# A nanobody against a DUF3592 domain-containing protein

The starting design was a nanobody (VHH) modelled against the strands and adjoining loops of a DUF3592 domain-containing protein from Coprobacillaceae. All structures and binding outcomes described here were computed, not measured.

Target sequence: MTETTGSIINIVNTGQVITLTVKYIVDHHVYSFKEEAVLKPARQLLLFKSKRKVPVLGTLRVGQEVTVYYDEKHPSTAYLKDNAR

Starting nanobody: QLQLVESGGGLVQAGGSLRLSCTASGSSFAMGWFRQGPGKEREFVAYIYLISGRTYYADSVKGRFTISRDNAKNTLYLQMNSLKSEDTAVYYCAAYSMSEGDDVVWGKGTRVTVSS

Here is the predicted structure of the unmutated complex.
């Protein structure tokens, strides 16, 4: 796997799932993929129980640049760096 | 709508320098330059990611061409040094689209002629 820079071009939040669309460039060709943002529990010291979850990637926005790992032999096969617990 | 206006093309002697400009009206995640020489297919020259400033170059231009962006002016530049006759081409500004249906938006092109 090789790393490159990608950009989040769309975020779809259904309330249960956050789906990211990411574009990236390999050898001047544009590729894209969709990936669910992995979530973690939000930490709030004023509440002992919190149901709120936040992306492990931090605050997500359209236009944000992210690190993408892709397969050199099949560049359309890719995923986000650090989108895991 | 993303629109691109190029400028800076012209006639220059081999060994000379030229700077191309492209002003963008809209959003993209990266911008770049392609060129098409006489009787050739359009080929990649360079691109730059707009937030990080990370750059990529074709091997044929590495060390001679520099891509850059002025974020305040929303303007892309290509500084071309040590020009060769092989660099004679129409140079196209390109923007890498934020839209899922489109990949690249092209400018109209600016002609560069390198004379011996």
């Amino acid at each position: 796997m090789t790393e490159t820079t990608g950009s989040i071009i769309n975020i779809v939040n259904t309330g249960q799932v956050i789906t990211l669309t990411v574009k990236y460039i390999v050898d001047h060709h544009v590729y894209s993929f969709k990936e669910e943002a992995v979530l973690k529990p939000a930490r709030q010291l004023l509440l002992f129980k919190s149901k709120r979850k936040v992306p492990v990637l931090g605050t997500l926005r359209v236009g944000q640049e992210v690190t993408v790992y892709y397969d050199e032999k099949h560049p359309s096969t890719a995923y986000l760096k650090d989108n895991a617990r | 709508q993303l629109q691109l206006v190029e400028s800076g093309g012209g006639l220059v002697q081999a060994g000379g320098s030229l700077r191309l400009s492209c002003t963008a009206s809209g959003s993209s995640f990266a911008m770049g330059w392609f060129r098409q020489g006489p009787g050739k297919e359009r080929e990649f020259v360079a691109y730059i990611y707009l937030i990080s400033g990370r750059t990529y170059y074709a091997d044929s231009v590495k060390g001679r061409f520099t891509i850059s962006r002025d974020n305040a002016k929303n303007t892309l530049y290509l500084q071309m040094n040590s020009l060769k006759s092989e660099d004679t081409a129409v140079y196209y500004c390109a923007a890498y689209s934020m839209s899922e249906g489109d990949d690249v938006v092209w400018g109209k092109g600016t002609r560069v002629t390198v004379s011996s």

Residues are numbered sequentially along each chain, not by an antibody scheme.

The binder's Phe29, Tyr47, Tyr49 and Tyr96 gathered around target Ile25, while its Phe34 and Phe44 lay against target His28. Binder Ile51 and Ser52 made backbone hydrogen bonds to target Glu65. In the binder's third hypervariable loop, CDR3, the backbones of Ser97, Ser99 and Asp102 bonded to target Lys23, and binder Glu100 formed a salt bridge with target Lys34.

## The hydrophobic patch and target Glu65

The first variant combined Leu50Trp with Val104Ile, and predicted binding improved. Binder residue 50 only grazed target Glu65 before and after, while residue 104 added a light touch on target His28 to that on Val30. Such marginal contacts did not explain the gain. Both mutations were carried forward.

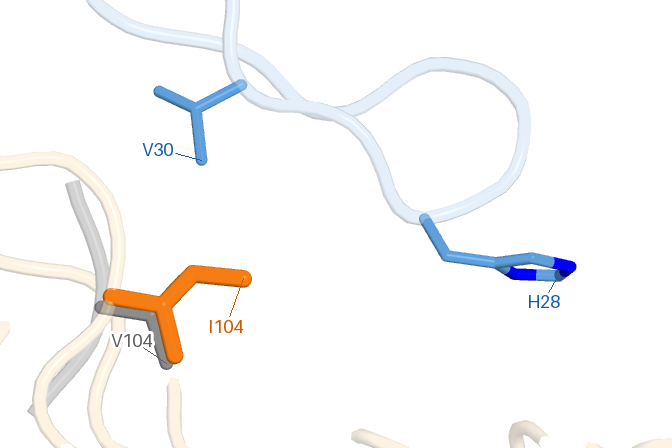
Val104Ile beside target His28 and Val30, with the old side chain in gray, the new in orange and target residues in blue. Dashes in these pictures mark polar contacts in a single prediction; some don't hold up in repeat predictions, and the text doesn't count them.

Ser52Gly with Tyr96Asp greatly reduced predicted binding. Binder Ser52 had bonded to target Glu65, and Tyr96 had covered target Ile25 and Val30; the variant could not be placed reliably. A carboxylate facing those nonpolar side chains was a plausible cause.

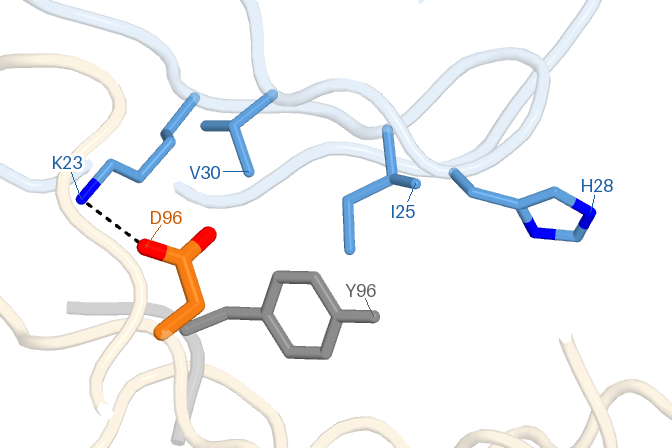
Tyr96Asp with target Lys23, Ile25, His28 and Val30.

With Tyr49Leu and Met98Ile, predicted affinity decreased sharply. Binder Leu49 still met target Thr5 and Glu65 but lacked the tyrosine's packing on target Ile25 and its hydrogen bonds to the target backbone. Binder Ile98 scarcely reached target Ile9, where methionine had rested. Either loss could have mattered.

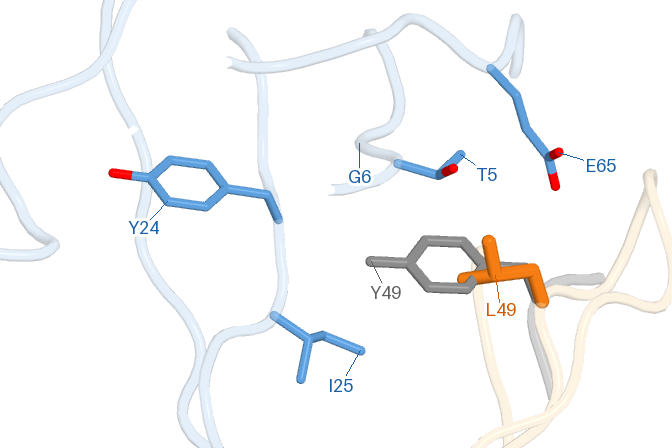
Tyr49Leu with target Thr5, Ile25 and Glu65.

Ile51Tyr with Ser52Gly left predicted binding essentially unchanged, and neither was kept. The tyrosine added contact with target Gly63, while glycine gave up the serine's side-chain hydrogen bond to target Glu65. Both backbone bonds survived. Tolerance of Ser52Gly here pointed to Tyr96Asp as the likelier cause of the earlier loss.

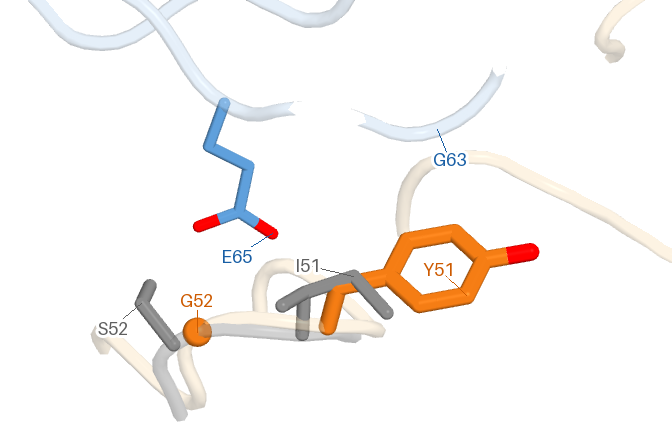
Ile51Tyr and Ser52Gly with target Gly63 and Glu65.

Tyr49Met and Ile51Val increased predicted affinity, and both entered the best design so far. Valine preserved the isoleucine's contacts with target Glu65. Methionine, like leucine earlier, lay against only target Thr5 and Glu65, so the tyrosine's hydrogen bonds appeared dispensable. Methionine's flexibility may have distinguished it from leucine, but so may the accompanying mutations.

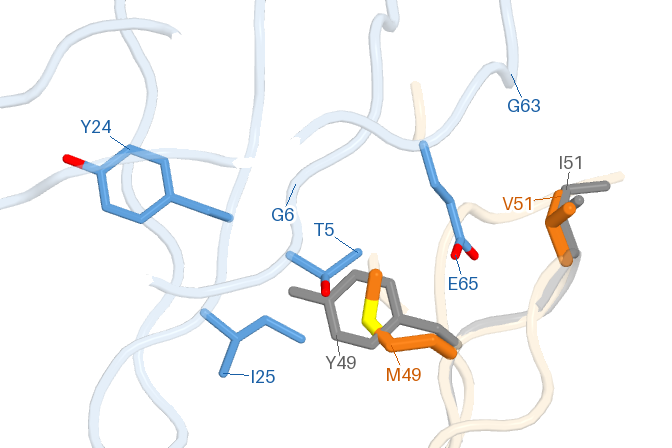
Tyr49Met and Ile51Val with target Thr5, Ile25, Gly63 and Glu65.

Pairing Ser52Lys with Ile104Tyr reduced predicted binding. Lysine lay against target Glu65 without forming a salt bridge, and the serine's side-chain bond was gone. Binder Tyr104 gained a hydrogen bond to the backbone of target His28. Neither an opposite charge nor an added bond guaranteed a benefit.

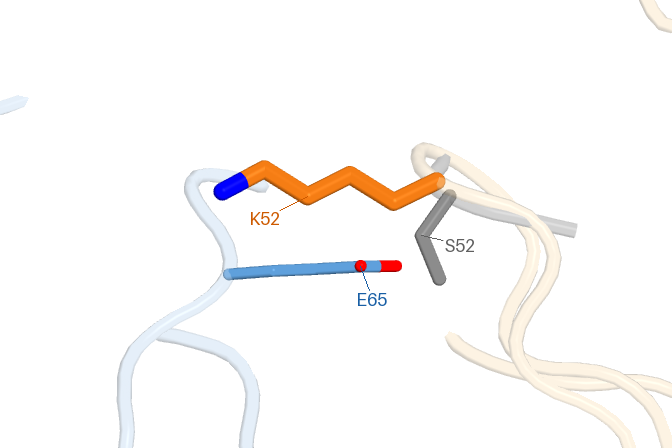
Ser52Lys beside target Glu65.

## CDR3 and the surface around target Lys23

Ser97Tyr with Asp103Glu caused a large decrease in predicted affinity. Binder residue 97 kept its backbone bond to target Lys23, but Glu103 lost the aspartate's contact with target Val30. The longer acid or the bulky ring may have fitted the loop poorly.

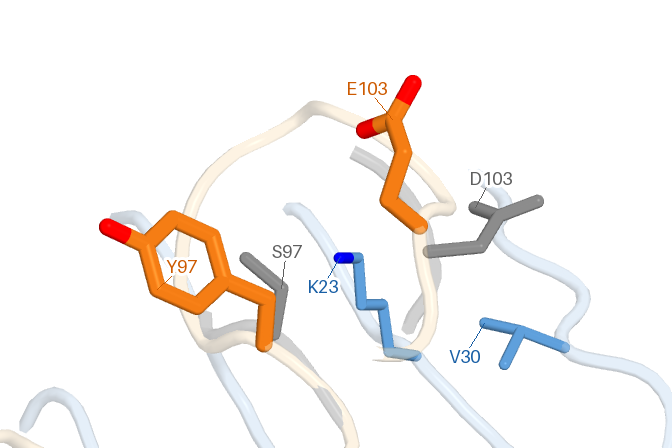
Asp103Glu and Ser97Tyr with target Lys23 and Val30.

After Phe29Arg and Glu100Gln, predicted binding was greatly reduced, and no dependable bound arrangement emerged. The phenylalanine had lain across target Ser7, Lys23 and Ile25; the glutamate had bonded to target Thr21 and paired with Lys34. Both mutations made the binder more positive near target lysines, which was probably unfavorable.

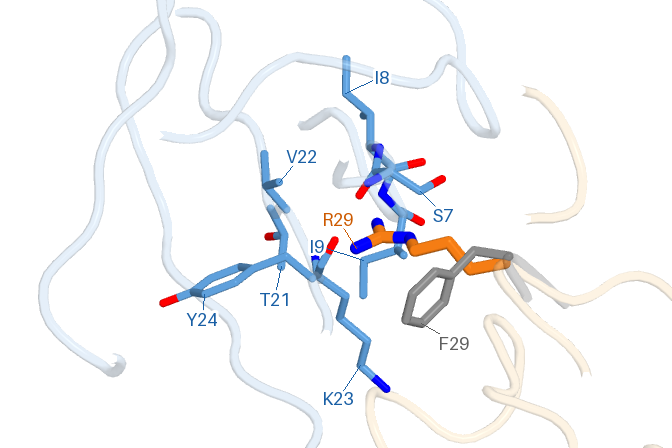
Phe29Arg laid onto the earlier design's pose, with target Ser7, Ile9, Thr21 and Lys23.

Ser99Gln and Asp103Trp decreased predicted affinity. The backbone bond from binder residue 99 to target Lys23 persisted, but tryptophan only brushed target Lys23 and Val30, whereas aspartate had sat against Val30. A larger hydrophobic side chain did not bring closer packing.

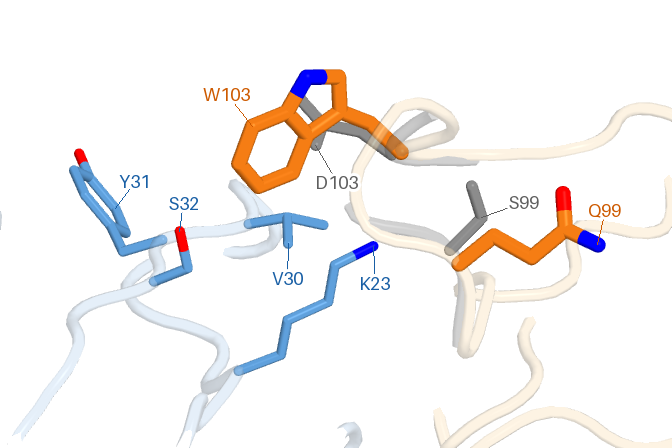
Asp103Trp and Ser99Gln with target Lys23, Val30, Tyr31 and Ser32.

Val51His with Asp103Ile strongly reduced predicted binding. Histidine gained a hydrogen bond to target Arg61, but isoleucine found no stable contact. Binder Glu100 also let go of target Thr21, and a backbone bond to target Lys23 moved from binder Asp102 to Gly101. These shifts suggested that Asp103 helped to shape CDR3.

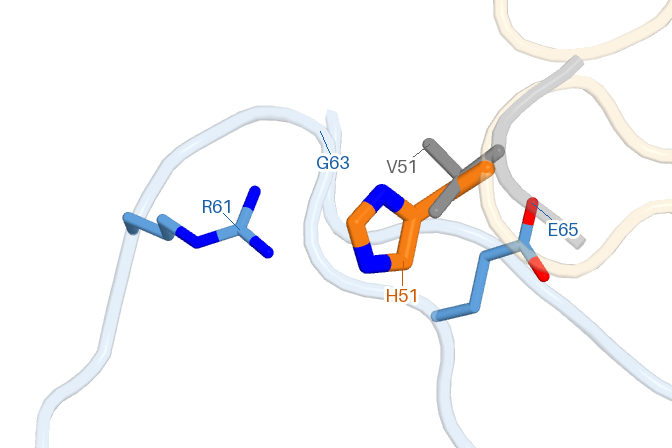
Val51His with target Arg61, Gly63 and Glu65.

With Tyr47Phe and Met98Val, predicted affinity decreased. The new side chains still met target Ile25 and Ile9, respectively, and binder Asp103 gained a salt bridge to target Lys23, so the contacts offered no clear explanation. As with Met98Ile, a shorter, branched side chain may have fitted less well.

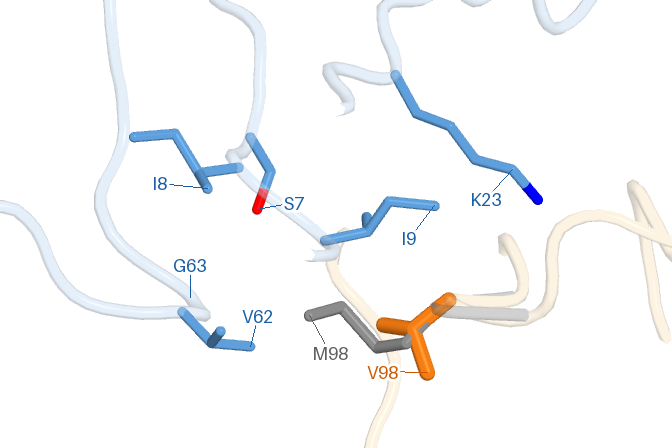
Met98Val with target Ser7, Ile8, Ile9 and Lys23.

Ser99Thr and Asp102Val improved predicted binding, and both joined the best design so far. Each position kept its backbone bond to target Lys23, and binder Phe34 regained contact with target His28, as it also had in some rejected variants. The β-branched side chains may have stiffened the loop, although neither mutation was tested alone.

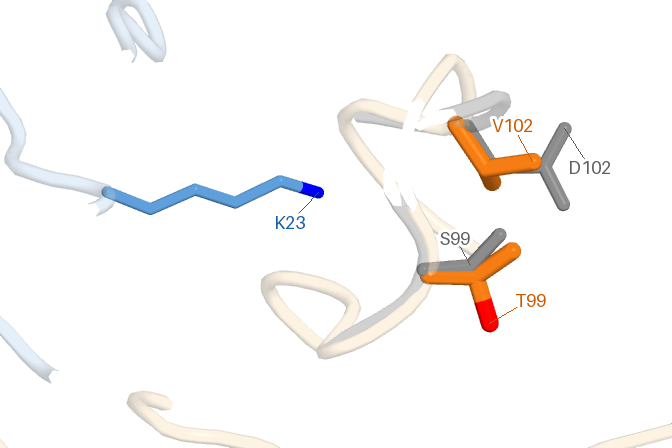
Ser99Thr and Asp102Val beside target Lys23.

## Target Ile25 and the flanking charges

Tyr96Leu with Ile104Leu sharply decreased predicted affinity. Binder Leu96 touched target Lys23 and Val30 but no longer Ile25, which also lost contact with binder Phe29. Binder Leu104 settled against target Val30, apparently too little to offset the thinner cover on Ile25.

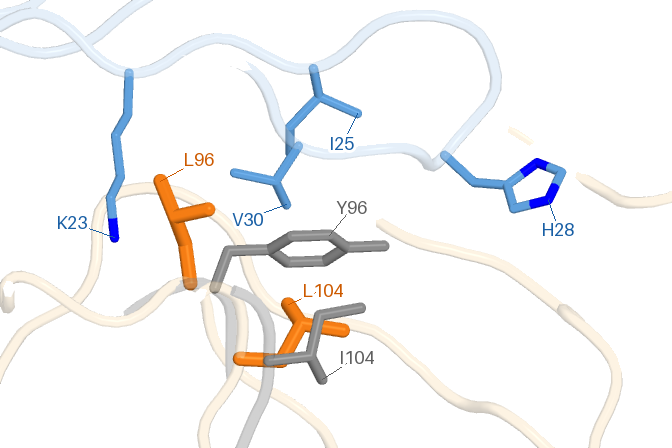
Tyr96Leu and Ile104Leu with target Lys23, Ile25, His28 and Val30.

Tyr56Leu and Glu100Phe reduced predicted binding. Binder residue 56 lost only faint contacts with target Thr4 and Thr5. Phenylalanine gave up the hydrogen bond to target Thr21 and the salt bridge to Lys34 while merely skimming target Ile9 and Lys23, probably the costlier exchange.

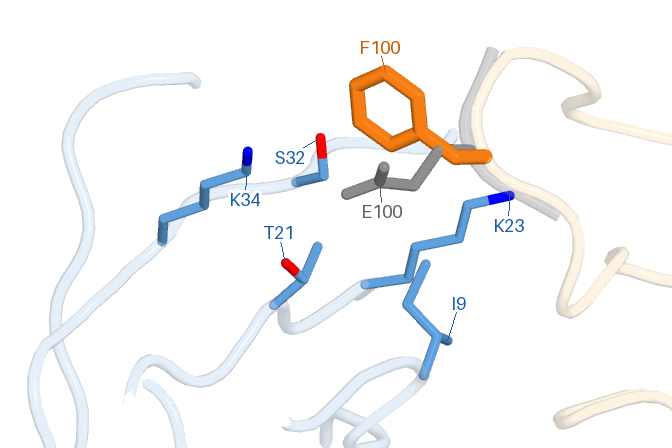
Glu100Phe with target Ile9, Thr21, Lys23 and Lys34.

When Phe29Ile was combined with Asp103Glu, predicted affinity decreased. Isoleucine retained contact with target Ser7, Lys23 and Ile25, glutamate stayed against target Val30, and binder Tyr47 and Tyr96 gained contacts with target His28. The contacts therefore left the result unexplained.

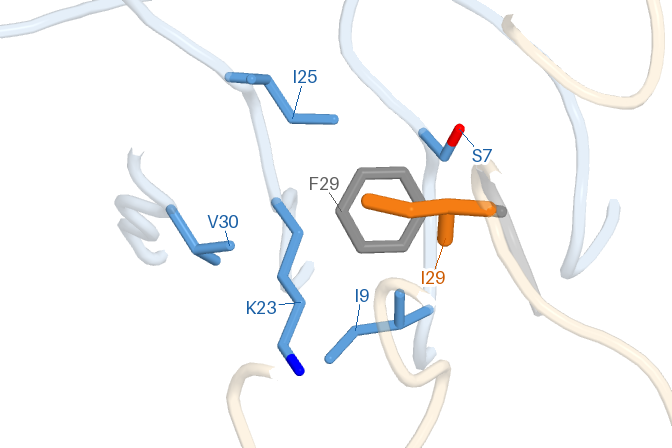
Phe29Ile with target Ser7, Lys23 and Ile25.

Val51Asn with Thr99Gly reduced predicted binding. The backbone bonds to target Glu65 and Lys23 remained, asparagine added a hydrogen bond to the backbone of target Gly63, and binder Asp103 paired with target Lys23. Stripping water from the amide, or loosening the loop with glycine, may have outweighed these additions.

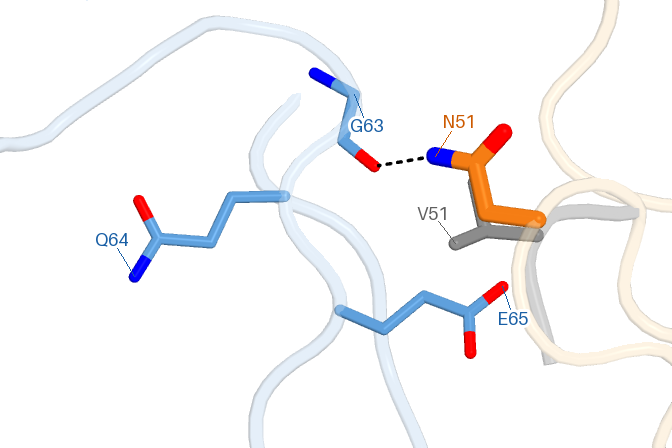
Val51Asn with target Gly63, Gln64 and Glu65.

Val51Arg and Tyr96His greatly decreased predicted affinity. Arginine kept the contacts with target Glu65 but brought its positive charge close to target Arg61. Histidine still met target Ile25 and Val30, with a smaller, more polar ring. Repulsion and poorer hydrophobic cover could both have contributed.

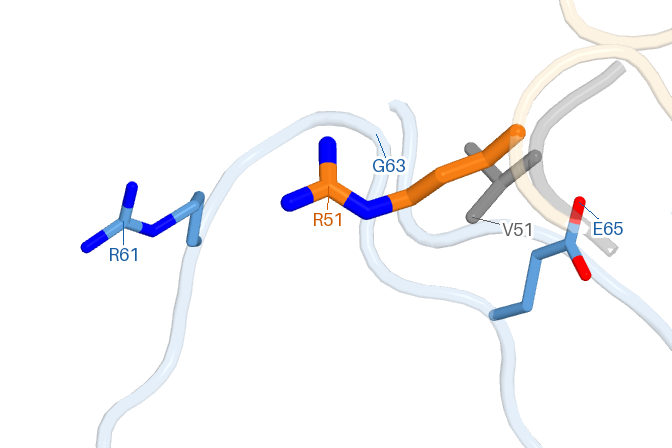
Val51Arg with target Arg61, Gly63 and Glu65.

## The whole interface

The best design overall carried Tyr49Met, Leu50Trp, Ile51Val, Ser99Thr, Asp102Val and Val104Ile. Its predicted binding was greatly improved over the start, and its interface was modelled with confidence.

Final nanobody: QLQLVESGGGLVQAGGSLRLSCTASGSSFAMGWFRQGPGKEREFVAYIMWVSGRTYYADSVKGRFTISRDNAKNTLYLQMNSLKSEDTAVYYCAAYSMTEGVDIVWGKGTRVTVSS

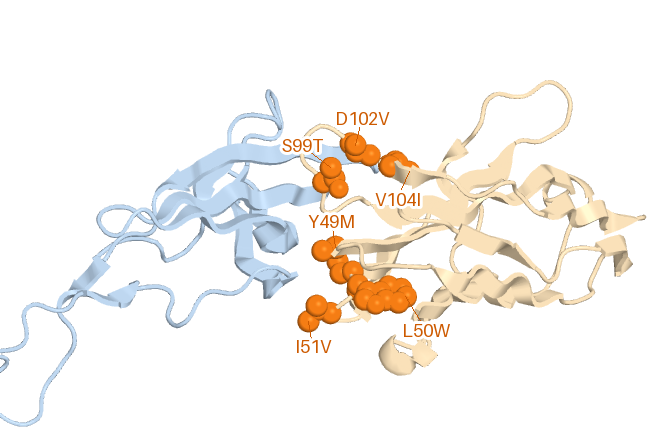
The final complex, with the target in pale blue, the binder in pale orange and side chains that differ from the start as orange spheres.

Because mutations came in pairs, preferences at single positions remained inferences. The predictions favored aromatic cover on the target's Ile25, His28 and Val30, supplied by binder Phe29, Phe34, Phe44, Tyr47 and Tyr96. Near target Glu65, they favored binder methionine at 49 with a small nonpolar residue at 51, and backbone hydrogen bonds from 51 and 52, where serine or glycine served.

In CDR3, they favored Met98 against target Ile9, Glu100 engaging target Thr21 and Lys34, and Asp103 beside target Val30; every variant replacing one of these had reduced predicted binding. Binder residues 97, 99 and 102 held target Lys23 through their backbones and fared best as serine, threonine and valine.

The predictions disfavored added positive charge near target Lys23 or Arg61, smaller or charged replacements for binder Phe29 and Tyr96, and bulky aromatic additions to CDR3. An extra hydrogen bond was a poor guide, since the favored variants mostly preserved existing contacts while adjusting the side chains around them.